A binder at this site must cover greasy side chains while satisfying the charged groups and exposed backbone among them, since burying a polar group without a partner is costly. The target is a polymerase beta nucleotidyltransferase domain-containing protein from Candidatus Collierbacteria, and the binder is a nanobody. All structures and outcomes here are computed, and none is confirmed by experiment.

Target sequence: MRTHKAPNPQLMAYFEKEILPLVPYELKTFDDRLNLAGLPQRKYFLFGSFAEGKPSLRSDVDVAVVFDDLEIVLSSAFYGLLGEKGMLTRIKGARVEMTLFDEDDIEIMRHENPGIREIKAERENISPERLG

Starting nanobody: QVQLVESGGGLVQAGGSLRLSCAASGFTGSIDLMAWYRQAPGKEREWVAAILKATGRPRYADSVKGRFTISRDNAKNTVYLQMNSLKPEDTAVYYCNVLVITGGALFLHYWGQGTQVTVSA

Numbering is sequential along each chain, without an antibody scheme. Mutations always refer to the binder, and each variant is built on and compared with the incumbent, the best design so far.

## L52Y

Here L52Y is examined, and predicted binding is diminished by it. The CDR2 leucine rests against target L70, L100 and D102. Tyrosine may be too bulky for that space, but the variant cannot be placed reliably, so its contacts offer no explanation. Leucine stays.

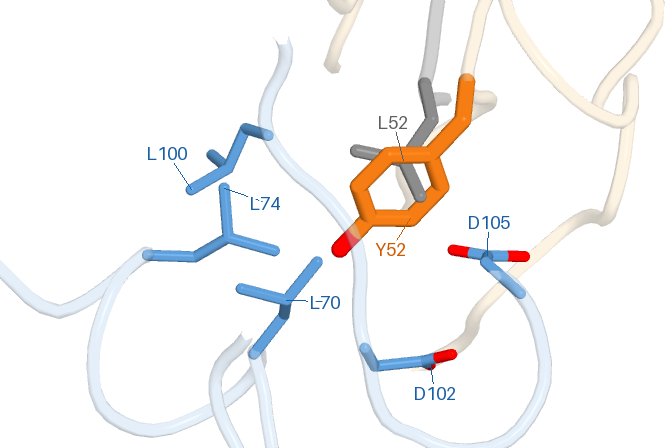
L52Y near target L70, L100 and D102, with the old side chain gray, the new one orange and target residues blue. The close-ups each come from a single predicted structure, whose polar contacts are dashed; some don't hold up in repeat predictions, and the text doesn't count them.

## D32Q/T102D

With D32Q/T102D, the binder's modelled hold tightens. In CDR1, aspartate hydrogen-bonds to the backbone of target L100; glutamine keeps that bond, adds the M98 backbone and lies against T99. Its longer, neutral side chain plausibly suits an exposed strand edge. In CDR3, position 102 gives up target G86 and M87 and finds no steady partner. Both mutations are carried forward, their contributions unresolved.

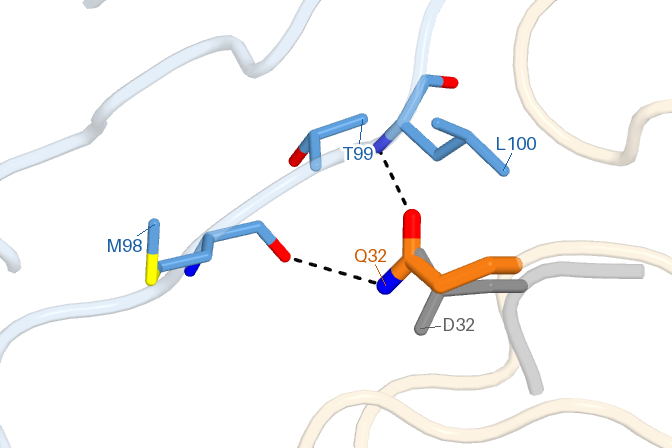
D32Q beside target M98, T99 and L100.

## D102L

Variant D102L behaves in the prediction as the incumbent's equal. The binder's aspartate has no consistent contact at this stage, and leucine only grazes target M87, apparently burying too little to matter. Aspartate is retained.

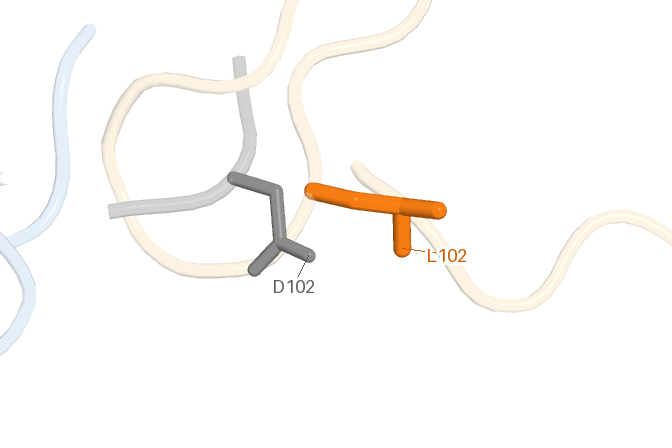
D102L, with no target residue near enough to be drawn.

## G103L

The G103L variant is expected to bind more strongly than the incumbent. The CDR3 glycine merely skims target G86, L88 and T89, whereas leucine nestles among E26, L27, F30, T89 and M98. It probably fills a largely hydrophobic pocket between helix and strand that glycine leaves vacant. This variant becomes the incumbent.

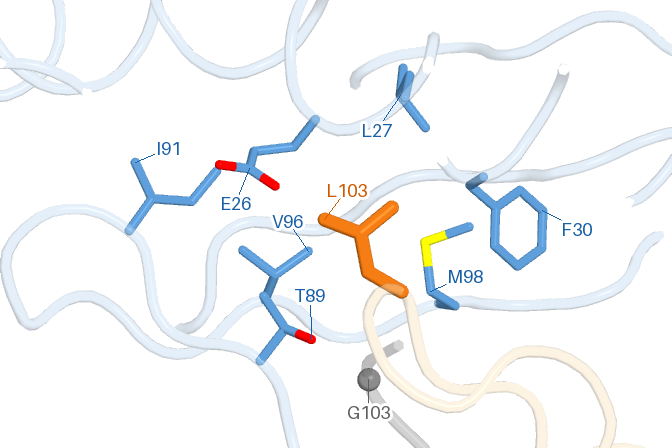
G103L among target E26, L27, F30, T89 and M98.

## Q32L/R57K

Of the incumbent and Q32L/R57K, the better predicted binder is the incumbent. Leucine still touches target T99 and L100 but cannot make glutamine's hydrogen bonds to the strand. In CDR2, lysine keeps arginine's salt bridge to target D105 and adds others to D102 and D104, while CDR3 loses bonds to the T89 backbone. The missing hydrogen bonds are the likelier cause, though neither mutation is tested alone. Both are discarded.

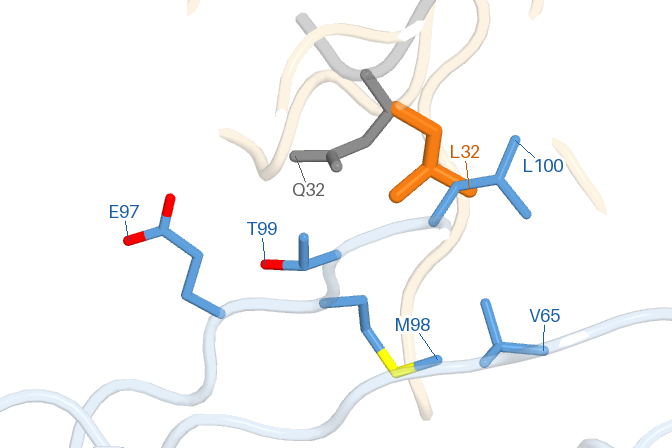
Q32L beside target M98, T99 and L100.

## G29Y/G104R/L106G

Here G29Y/G104R/L106G is examined, and computed binding is enhanced. Tyrosine gives a previously unengaged CDR1 position contact with target L88 and hydrogen bonds to the M87 and L88 backbone. In CDR3, arginine preserves the backbone bond to target T89, adds one to R33 and pairs with E26. Glycine at 106 surrenders most of leucine's contact with target F30, R33 and L81, while binder F107 now reaches F30. All three mutations are kept, with no way to divide the credit.

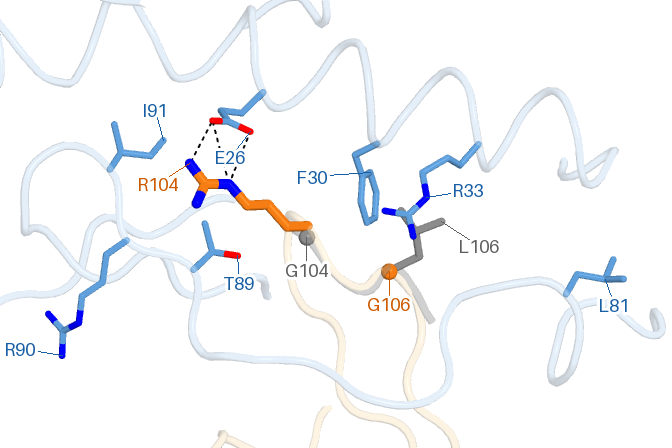
G104R and L106G near target E26, F30, R33, L81 and T89.

## Y29D/T55G/R104G

With Y29D/T55G/R104G, the predicted hold is essentially unchanged. Aspartate loses tyrosine's hydrogen bonds and only brushes target L88, and glycine at 55 in CDR2 largely withdraws from F101 and D105. Glycine at 104 forfeits the E26 salt bridge but retains the backbone bonds to target R33 and T89. The original side chains may therefore be dispensable here, unless opposing effects cancel. The incumbent stands.

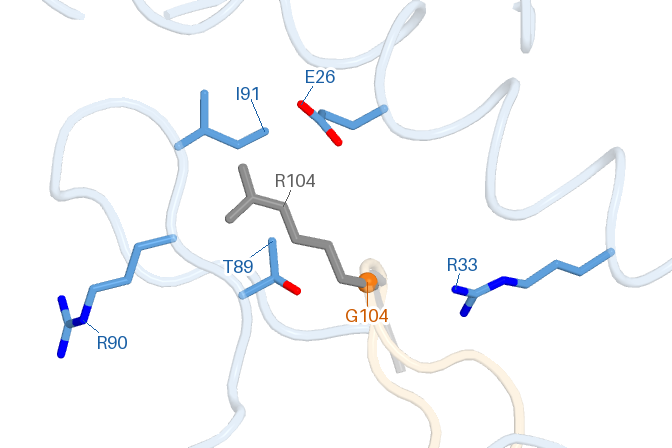
R104G near target E26, R33 and T89.

## L103P

Variant L103P behaves as a severely compromised binder in the model. Proline still meets target T89 and M98 but loses leucine's contacts with E26, L27, F30 and V96. Neighboring binder residues D102 and R104 also lose their hydrogen bonds to T89. The short, rigid ring probably both underfills the pocket and distorts the loop, and leucine is kept.

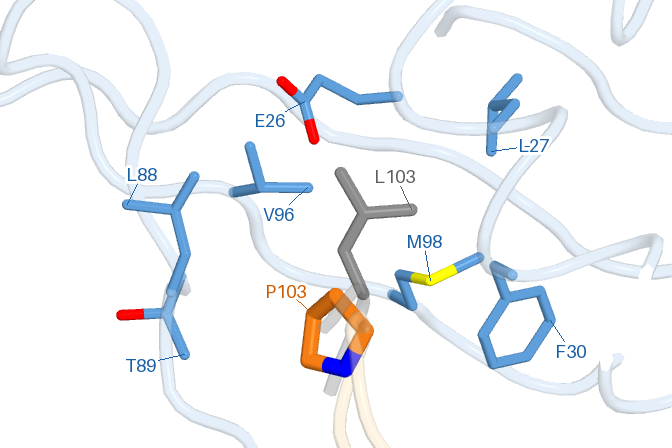
L103P among target E26, L27, F30, T89, V96 and M98.

## D102N/L108Y

The D102N/L108Y variant is predicted to bind more weakly than the incumbent. Binder D102 by now hydrogen-bonds to both the side chain and backbone of target T89; asparagine keeps the former but shifts its backbone partner to M87. At 108 in CDR3, tyrosine exchanges faint contact with target G83 and E84 for contact with K85. Either altered hydrogen bonding or added bulk could be responsible, and neither mutation is adopted.

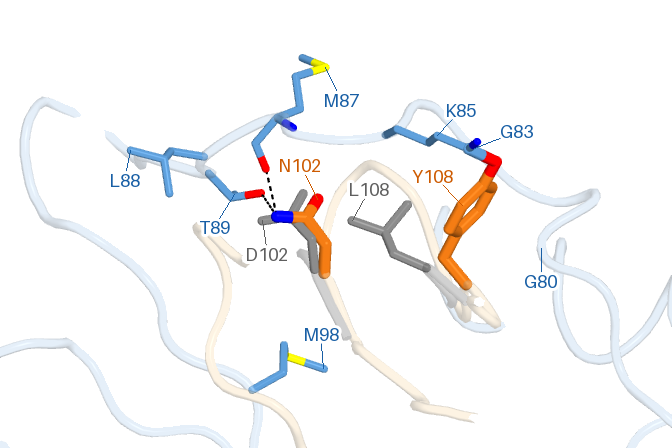
D102N and L108Y near target G83, K85, M87 and T89.

## Y29W

Between the incumbent and Y29W, neither is the better predicted binder. Tryptophan maintains contact with target L88 and bonds to the G86 backbone instead of M87 and L88. Given the earlier variant carrying aspartate here, this position appears permissive. Tyrosine remains.

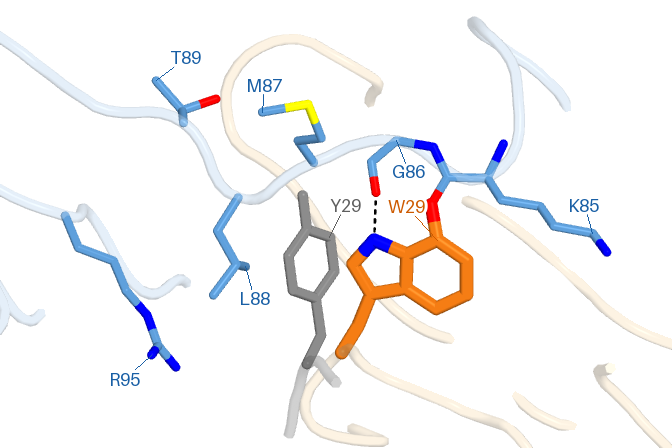
Y29W beside target G86, M87 and L88.

## F107L

Here F107L is examined, and it enhances predicted binding. The CDR3 phenylalanine contacts target F30, L34, F67 and F78. Leucine keeps only L34 and F67, but its backbone forms a hydrogen bond with that of target L81. The smaller side chain may let the loop settle more favorably while still covering the hydrophobic patch. The mutation is carried forward.

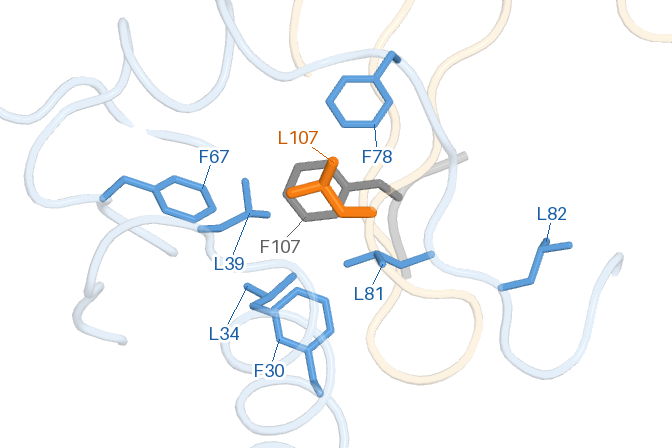
F107L among target F30, L34, F67, F78 and L81.

## L108I

With L108I, the computed hold stays about the same. Leucine now leans on target L82, whereas isoleucine only grazes L81 and G83. Giving up that contact costs nothing evident, suggesting that it contributes little. Leucine is retained.

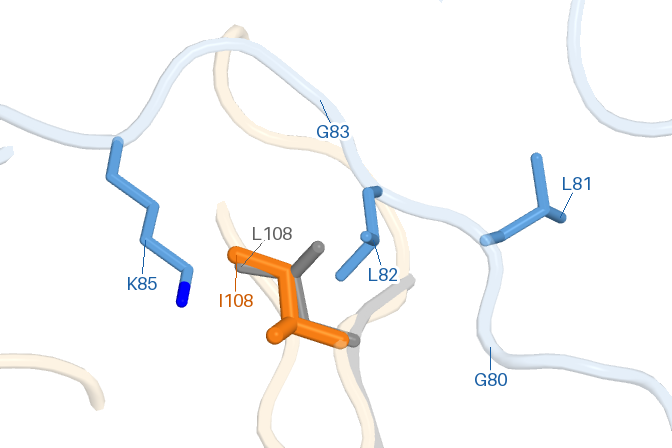
L108I near target L81, L82 and G83.

## R59H

Variant R59H is modelled as equivalent to the incumbent. The CDR2 arginine forms salt bridges with target D102, E103 and D104. Histidine instead lies against L70 and E71 and hydrogen-bonds to E71 and D102, apparently a fair exchange. The incumbent is unchanged.

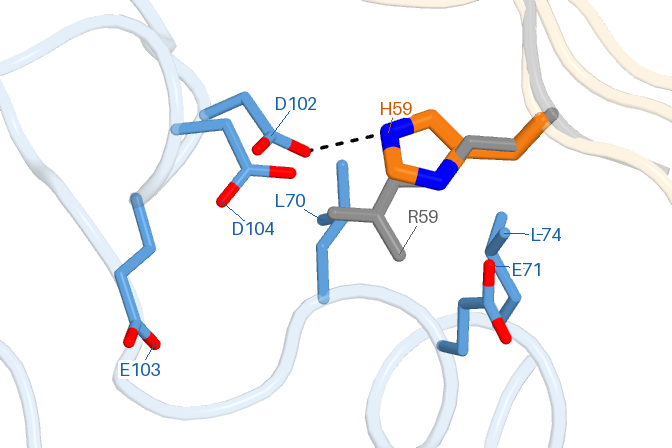
R59H near target L70, E71, D102, E103 and D104.

## L103P/R104G/L107F

The L103P/R104G/L107F variant is expected to bind far more weakly than the incumbent. Proline touches only target L88 and M98, glycine loses E26, T89 and R90, and phenylalanine gains V73 but lacks the backbone bond to L81. The earlier single mutations suggest that proline does much of the damage, with the restored phenylalanine adding to it. None is kept.

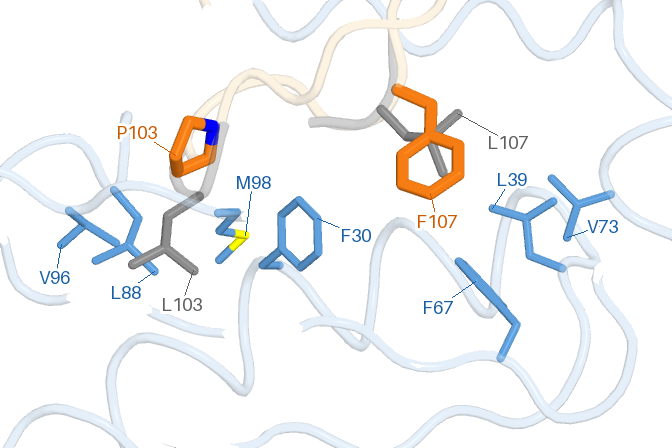
L107F and L103P near target F67, V73, L88 and M98.

## L103S/R104G/L108A

Of the incumbent and L103S/R104G/L108A, the incumbent is by far the better predicted binder. Serine retains target V96 and M98 but loses E26, L27, F30 and T89. Glycine keeps only its backbone bond to R33, and alanine scarcely reaches L82. Since earlier variants tolerate R104G and reduced contact at 108, a small polar residue in the hydrophobic pocket is the probable, though not isolated, cause. The variant is set aside.

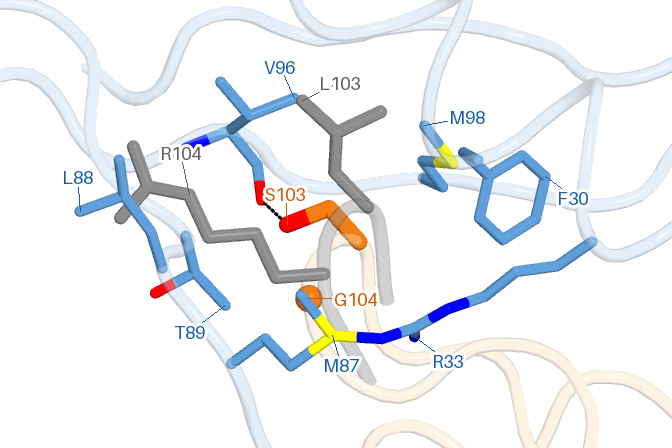
L103S and R104G near target F30, R33, T89, V96 and M98.

## The resulting design

The best design overall carries G29Y/D32Q/T102D/G103L/G104R/L106G/F107L. Its interface is modelled with confidence, and its predicted binding is far better than that of the starting nanobody.

Final sequence: QVQLVESGGGLVQAGGSLRLSCAASGFTYSIQLMAWYRQAPGKEREWVAAILKATGRPRYADSVKGRFTISRDNAKNTVYLQMNSLKPEDTAVYYCNVLVIDLRAGLLHYWGQGTQVTVSA

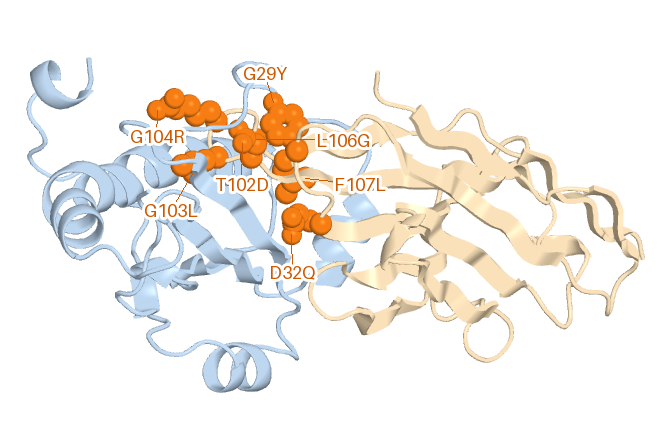
The final complex, with the target pale blue, the binder pale orange and side chains that differ from the start as orange spheres.

The predictions favor, above all, a hydrophobic side chain such as leucine at binder position 103, filling the pocket around target L27, F30, V96 and M98. They also prefer leucine to phenylalanine at 107, against target L34 and F67, and leucine to tyrosine at 52, against L70 and L100.

Around these anchors, the favored polar contacts largely involve backbone: binder Q32 bonds to the strand at target M98 and L100, and binder D102 and R104 engage T89. Support for these comes from combined mutations and is less certain. Binder positions 29, 55 and 59 appear more flexible, and additional salt bridges bring no demonstrated advantage. The changes to avoid are proline at 103 and, probably, small polar residues there, aromatic bulk at 52 or 107, and a side chain at 32 that cannot hydrogen-bond.